Interviewer: The target is small ribosomal subunit protein bS20 from Chloroflexota: MPSIRSARVSNRRMLRNRSIRRSIRTYRTNAQRAFETGSLDESRTAASLVTRVLDKAARKGVIHPNKAARLKSRIAKKLNSIVS

The starting binder is a nanobody, numbered sequentially along its chain: QVQLQESGGGLVQAGGSLRLSCAASGNITSNMIMGWYRQAPGKERELVAGINGGGRADYADSVKGRFTISRDNAKNTVYLQMNSLKPEDTAVYYCAVWFVPRDPDGPIYKYWGQGTQVTVSS

Structure prediction before any mutation:
Amino acid sequence: MPSIRSARVSNRRMLRNRSIRRSIRTYRTNAQRAFETGSLDESRTAASLVTRVLDKAARKGVIHPNKAARLKSRIAKKLNSIVS
Amino acid sequence: QVQLQESGGGLVQAGGSLRLSCAASGNITSNMIMGWYRQAPGKERELVAGINGGGRADYADSVKGRFTISRDNAKNTVYLQMNSLKPEDTAVYYCAVWFVPRDPDGPIYKYWGQGTQVTVSS
């Protein structure tokens, strides 16, 4: 069985990871909404925020780096379709 | 399903003005965004201005305050009023229409015109 100290570390990691996953969902939803409205400035801002949170999530081990790369690629392709 | 025809390009002196027009035909909906892109020799194509069905306009920093995009939904026509033109505005200008489907994994559908040359002499 894990020690009390080991259980506390695992619990803090779980809560942090949940918070990061929630942020990913929020930023992705905001980015899709921005793309759907056609606002260029909002689209650029939302895509940047999604990219930042995906990079953070990969660094912290919340999502696999391959998943972060795939999601970033999709966001970048949509933004690039608008800007160029 | 969408055809675009640009007009209004030409040669103009620095400091002058031009107005570009683009008539869209085919299956145009109110949720489509219309816009203008430009490509200068040796450079990548860049978005100059876009306008959504509700009339909200966005501009590249390089043209803010000098260019105005507008849209006539009854005619499915988008305009680009270009004032205070500079030699660096010289490019082929392309009209485009696009929309973003609600499917987050779906592609953006985009249609292009053939382009119209704008040349600004010093």
């Amino acid at each position: 069985m894990p020690s009390i100290r080991s259980a506390r570390v695992s619990n803090r990691r779980m809560l942090r990871n949940r918070s990061i996953r929630r942020s990913i969902r929020t930023y992705r939803t905001n980015a899709q909404r921005a793309f759907e409205t056609g606002s260029l400035d909002e689209s650029r801002t939302a895509a940047s925020l999604v990219t930042r949170v995906l990079d953070k999530a990969a660094r912290k081990g919340v999502i696999h780096p391959n998943k972060a790369a795939r999601l970033k690629s999709r966001i970048a392709k949509k933004l690039n379709s608008i800007v160029s | 399903q969408v055809q675009l025809q640009e007009s209004g390009g030409g040669l103009v002196q620095a400091g002058g003005s031009l107005r570009l027009s683009c008539a869209a035909s085919g299956n145009i909906t109110s949720n489509m965004i219309m816009g203008w892109y430009r490509q200068a020799p040796g450079k990548e194509r860049e978005l100059v201005a876009g306008i959504n069905g509700g009339g909200r306009a966005d501009y590249a920093d390089s043209v803010k305050g000098r260019f105005t995009i507008s849209r006539d939904n009854a005619k499915n026509t988008v305009y680009l009023q270009m004032n205070s033109l500079k030699p660096e505005d010289t490019a082929v200008y392309y009209c485009a229409v696009w929309f973003v489907p609600r499917d987050p994994d779906g592609p953006i559908y985009k249609y292009w015109g053939q382009g119209t040359q704008v040349t600004v002499s010093s």

How does it sit?

Designer: Every structure and outcome here is predicted, not measured. The binder's CDR3 lies against the target's helices, around Gln32 to Glu36 and Arg74 to Ile82. CDR1 and CDR2 meet the target's Thr37 to Glu42, and the framework covers its C-terminus.

Interviewer: The first step pairs p.Asp105Pro with p.Gly106Glu in CDR3. Asp105 forms a salt bridge with target Arg74, and Gly106 grazes target Lys78. What happens?

Designer: The pair ranks worse, with no reliable placement on the target. Adding proline and removing glycine may restrict the loop, but neither can be blamed alone.

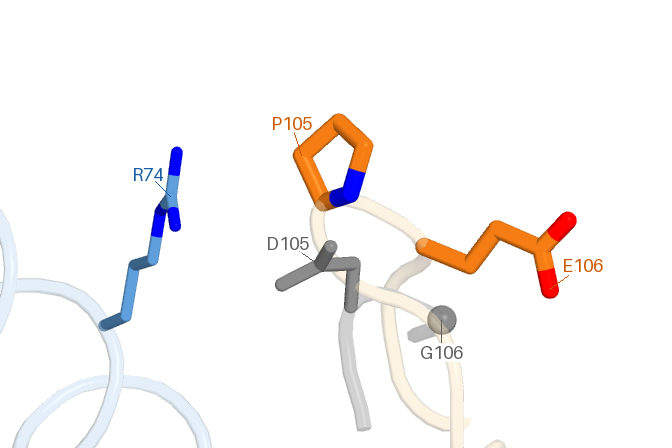
The p.Asp105Pro and p.Gly106Glu mutations near Arg74, with old side chains gray, new ones orange and target residues blue. Only one of the repeated predictions is pictured each time, with dashes for its possible hydrogen bonds; some don't hold up in repeat predictions, and the text doesn't count them.

Interviewer: What about p.Asp105Tyr alone, at that same salt bridge?

Designer: The score is about level, so the start remains the incumbent. Tyrosine rests against target Arg28, Leu71 and Arg74, and that contact may make up for the lost charge pairing.

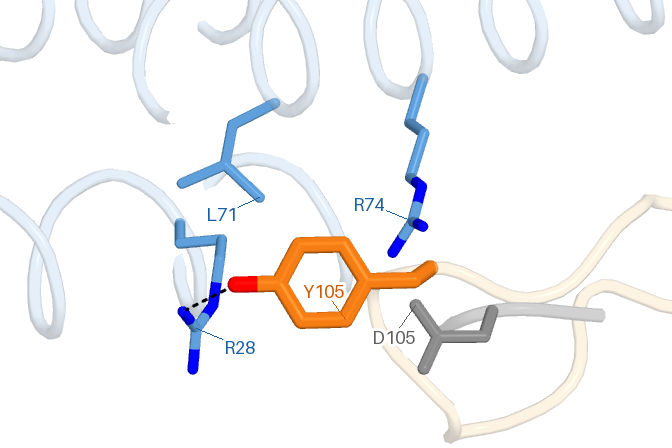
The p.Asp105Tyr mutation with target Arg28, Leu71 and Arg74.

Interviewer: Next come p.Asp58Leu in CDR2 and p.Arg102Tyr in CDR3. Asp58 hydrogen-bonds to the backbone of target Leu40, while Arg102 only brushes target Gln32 and Glu36.

Designer: Together they are inferior by the score, and the binding position becomes uncertain. Leucine cannot make that hydrogen bond, though the tyrosine could also be responsible.

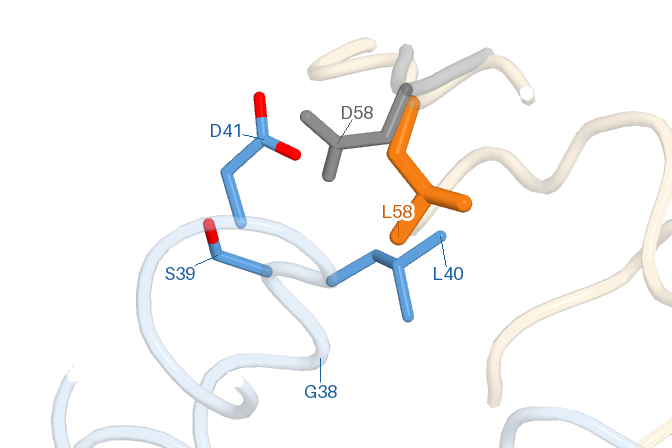
The p.Asp58Leu mutation overlaid on the earlier pose, beside target Gly38 to Asp41.

Interviewer: And p.Val100Glu, where the CDR3 valine sits against target Phe35 and Glu36?

Designer: It is predicted to bind far worse, with no dependable pose. A carboxylate probably suits neither the nonpolar ring nor the neighboring acid.

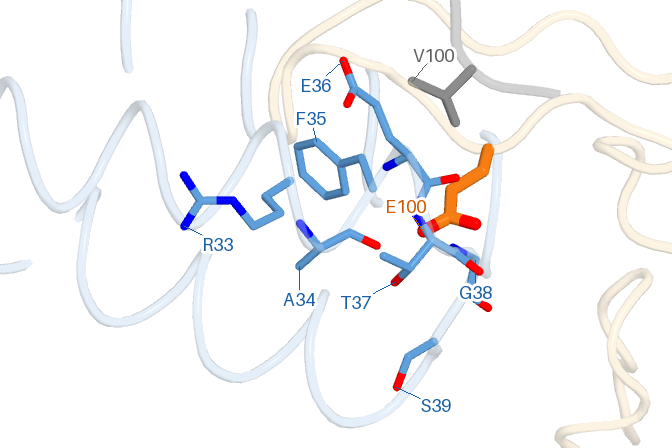
The p.Val100Glu mutation overlaid on the earlier pose, beside target Arg33 to Ser39.

Interviewer: Suppose p.Asp58Ile comes with p.Asp103Gly. Asp58 has its bond to Leu40, and CDR3's Asp103 lightly touches target Gln32 and Lys78.

Designer: That ranks far worse, and the pose is unresolved. Position 58 again loses its polar group, and glycine may loosen CDR3; the effects cannot be separated.

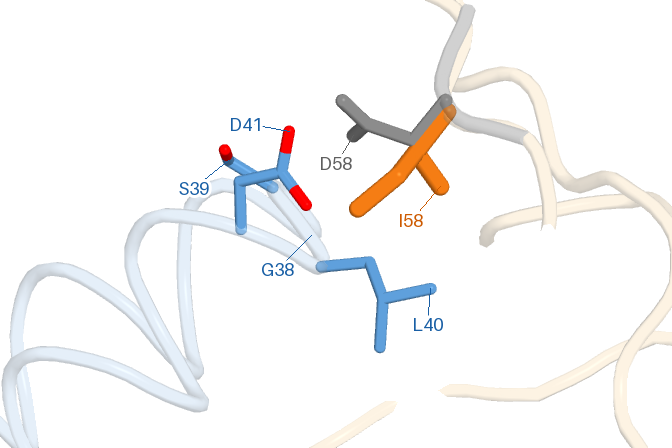
The p.Asp58Ile mutation overlaid on the earlier pose, beside target Gly38 to Asp41.

Interviewer: In CDR3, Ile108 leans on target Lys78, Ser81 and Ile82. How does p.Ile108Leu fare?

Designer: It roughly ties and is not kept. Leucine retains Ser81 and Ile82 but loses Lys78, so a similar hydrophobic side chain seems adequate.

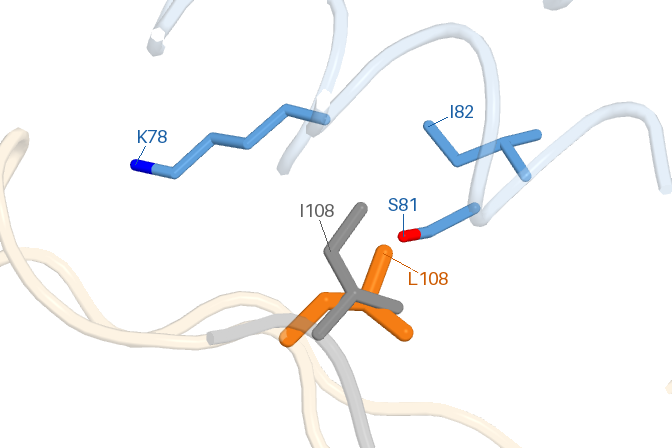
The p.Ile108Leu mutation with target Lys78, Ser81 and Ile82.

Interviewer: CDR1's Ile33 touches target Gly38. What does p.Ile33Met do?

Designer: The ranking hardly moves, and the incumbent stays. Methionine also meets Gly38, so the extra length apparently adds little. Elsewhere, binder Asp103 gains a backbone hydrogen bond to target Lys78, while binder Trp112 leaves target Ser84.

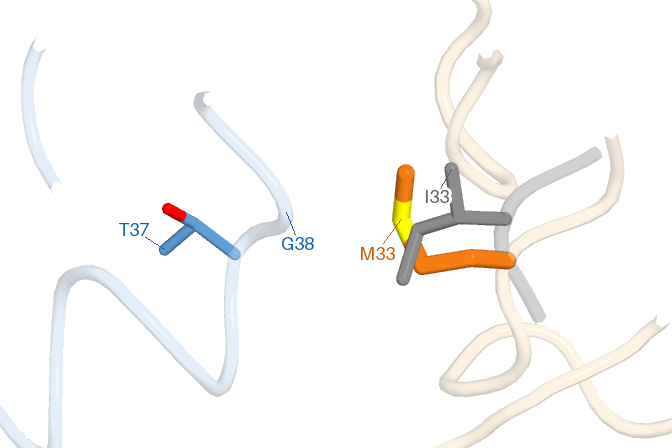
The p.Ile33Met mutation with target Thr37 and Gly38.

Interviewer: And p.Ile33Val, replacing the same isoleucine against Gly38?

Designer: It is predicted to bind better and becomes the incumbent. Valine contacts target Glu36 instead. Binder Trp98 gains a hydrogen bond to the backbone of target Phe35, and binder Val100 and Asp103 engage target Gln32, although the binder's Asn52 and Ile108 let go of Thr37 and Ser81, respectively. The smaller side chain may let the binder settle differently.

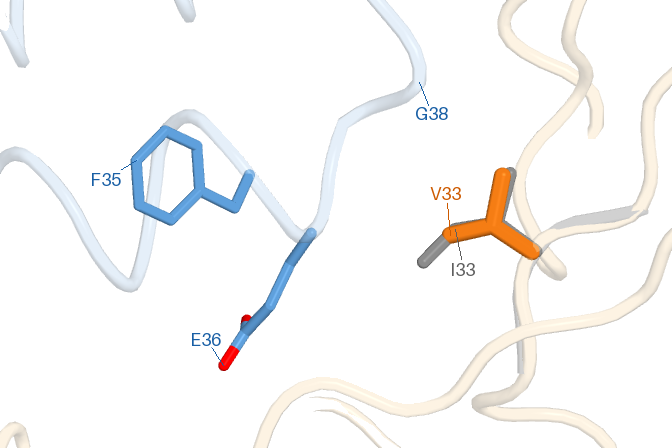
The p.Ile33Val mutation near target Phe35, Glu36 and Gly38, with the old binder overlaid on the new pose.

Interviewer: Binder Asp58 now hydrogen-bonds to target Ser39 as well as the Leu40 backbone. What about p.Asp58Asn?

Designer: It is superior by the score and is carried forward. Asparagine bonds to the backbone of target Thr37 and lies against Gly38 and Ser39. Its amide can donate a hydrogen bond, and shedding a negative charge near target Asp41 and Glu42 probably helps.

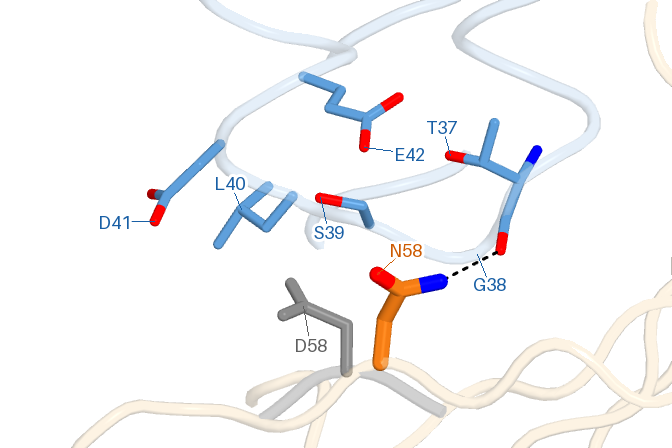
The p.Asp58Asn mutation beside target Thr37 to Glu42.

Interviewer: Then p.Pro104Leu in CDR3? The proline contacts target Arg28 and Gln32, with backbone hydrogen bonds to Arg28 and Lys78.

Designer: Predicted binding is essentially unchanged, so proline stays. Leucine preserves those interactions and reaches target Arg25. The backbone may matter more here than the side chain.

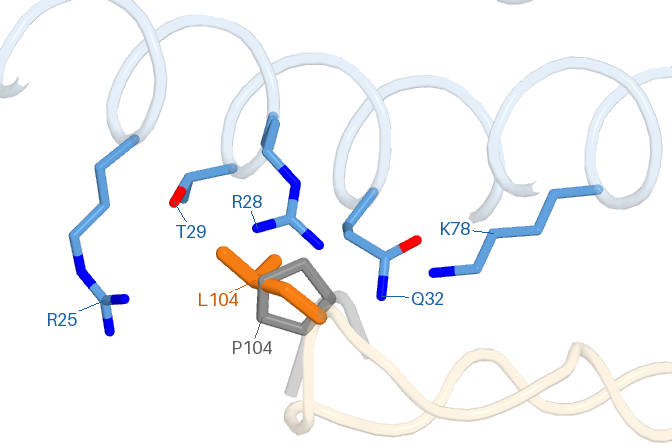
The p.Pro104Leu mutation with target Arg25, Arg28, Thr29, Gln32 and Lys78.

Interviewer: Binder Val100 now nestles among target Gln32, Phe35 and Glu36. How does p.Val100Ile compare?

Designer: It is predicted to destabilize the complex greatly. Isoleucine keeps only Phe35. Binder Trp98 loses target Gly38, and binder Ile108 trades Phe35 for Ser81. Alongside the glutamate result, this suggests a tight site that needs a small nonpolar residue.

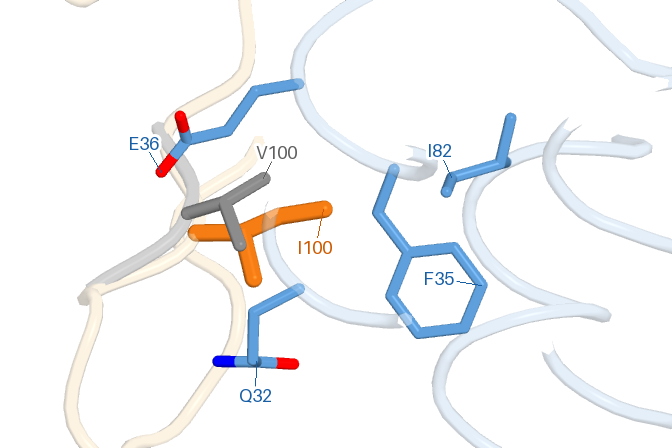
The p.Val100Ile mutation with target Gln32, Phe35, Glu36 and Ile82.

Interviewer: Take p.Asp105Gly with p.Pro107Arg in CDR3. Asp105 now has salt bridges to target Arg28 and Arg74, and Pro107 skims Lys78.

Designer: The combination ranks far worse. Glycine scarcely reaches Arg74, and the arginine finds no lasting partner. Binder Trp98 loses its bond to Phe35, and Val33 and Asn58 also lose contacts, despite new backbone bonds from CDR3 to Lys78. Unlike tyrosine, glycine offers nothing in place of the salt bridges, but a floppier loop or added positive charge could also contribute.

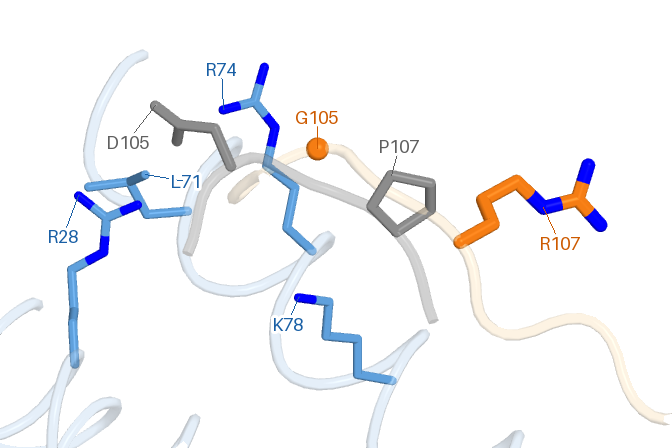
The p.Asp105Gly and p.Pro107Arg mutations with target Arg28, Leu71, Arg74 and Lys78.

Interviewer: What of p.Ile108Arg? The binder's isoleucine currently sits against target Phe35, Lys78 and Ile82.

Designer: Predicted binding is far worse, and no trustworthy pose emerges. Arginine would bring charge into a largely hydrophobic patch, beside a lysine likely to repel it.

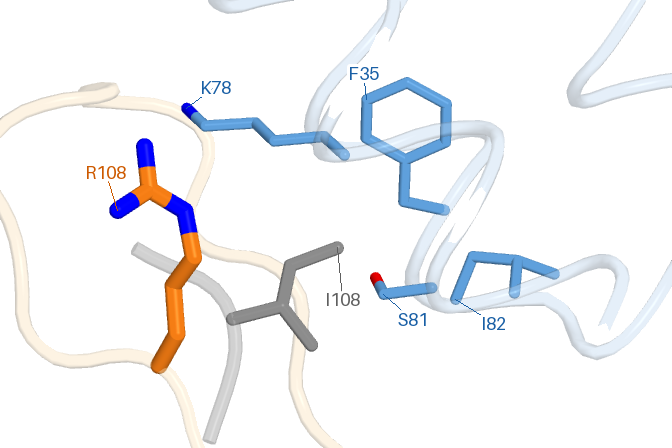
The p.Ile108Arg mutation overlaid on the earlier pose, with target Phe35, Lys78, Ser81 and Ile82.

Interviewer: And p.Ile108Gln at that patch, together with p.Pro101Glu? CDR3's Pro101 makes a backbone hydrogen bond to target Gln32.

Designer: They are far inferior by the score, leaving the placement in doubt. Glutamine may be too polar for the patch, and losing proline may relax the loop. This step cannot distinguish the two.

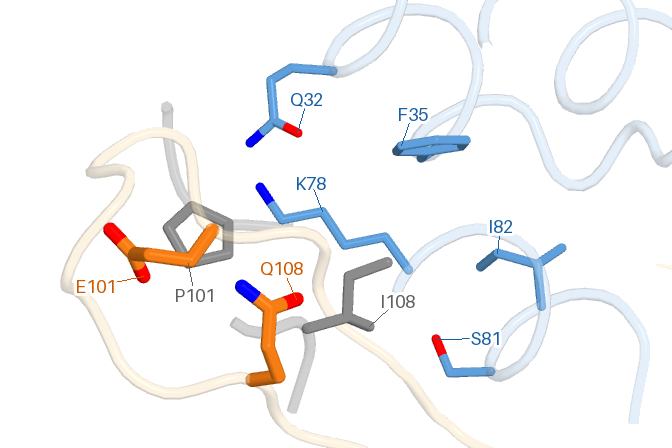
The p.Ile108Gln and p.Pro101Glu mutations overlaid on the earlier pose, with target Gln32, Phe35, Lys78, Ser81 and Ile82.

Interviewer: CDR3's Trp98 bonds to the backbone of target Phe35 and contacts Gly38 and Ile82. What does p.Trp98Tyr bring?

Designer: It ranks about the same, leaving the incumbent in place. Tyrosine keeps the hydrogen bond and Ile82 but gives up Gly38, while binder Tyr37 and Asn52 pick up target Val83 and Thr37, respectively. Either aromatic donor seems to serve.

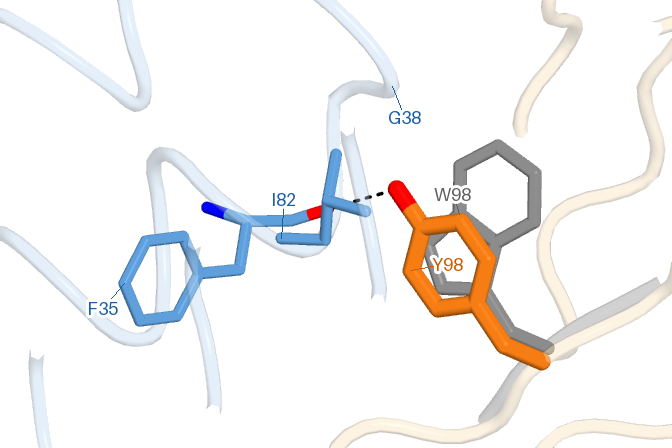
The p.Trp98Tyr mutation with target Phe35, Gly38 and Ile82.

Interviewer: What if that same p.Trp98Tyr comes with p.Gly50Ser in CDR2, where the glycine only just reaches target Gly38?

Designer: The pair is predicted to stabilize the complex, and both are kept. Serine sits against Gly38 and hydrogen-bonds to its backbone, while tyrosine behaves as before. Binder Asn52 bonds to the target's Glu36 backbone and, with Arg56, contacts Thr37. Binder Asp61 also no longer lies close to the like-charged target Asp41. Since tyrosine alone is neutral, serine probably supplies the gain, though it may depend on the tyrosine.

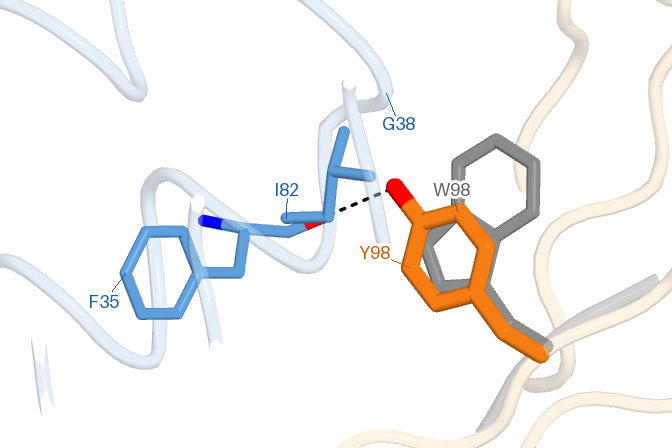
The p.Trp98Tyr mutation in this paired step, with target Phe35, Gly38 and Ile82.

Interviewer: Which design is best overall?

Designer: The one carrying p.Ile33Val, p.Gly50Ser, p.Asp58Asn and p.Trp98Tyr. It ranks far better than the start, with a confidently predicted interface.

Its sequence is: QVQLQESGGGLVQAGGSLRLSCAASGNITSNMVMGWYRQAPGKERELVASINGGGRANYADSVKGRFTISRDNAKNTVYLQMNSLKPEDTAVYYCAVYFVPRDPDGPIYKYWGQGTQVTVSS

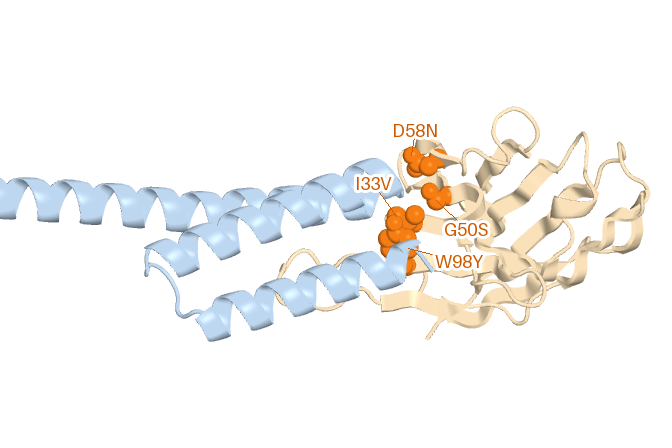
The whole final complex, with the target pale blue, the binder pale orange and the side chains that differ from the start as orange spheres.

Interviewer: So what does this target want from a binder?

Designer: The predictions favor a close hydrophobic fit around the target's Phe35 and Ile82: valine at binder position 100, isoleucine or perhaps leucine at 108, and an aromatic hydrogen-bond donor at 98. Along the target's Glu36 to Gly38, they favor a compact valine at binder position 33 and neutral polar residues that bond to backbone, namely Ser50, Asn52 and Asn58.

Around that core, binder Arg56 and Asp105 pair with target Glu42 and Arg28, though tyrosine can stand in at 105 in the starting design. Binder Tyr37, Lys110 and Trp112 hold the target's C-terminal end.

The predictions argue against charge at 100 or 108, and against even slightly more bulk at 100. Hydrophobic residues at 58, and adding or removing glycine or proline in CDR3, also call for caution, although those losses all come from paired mutations and replacing Pro104 with leucine is tolerated.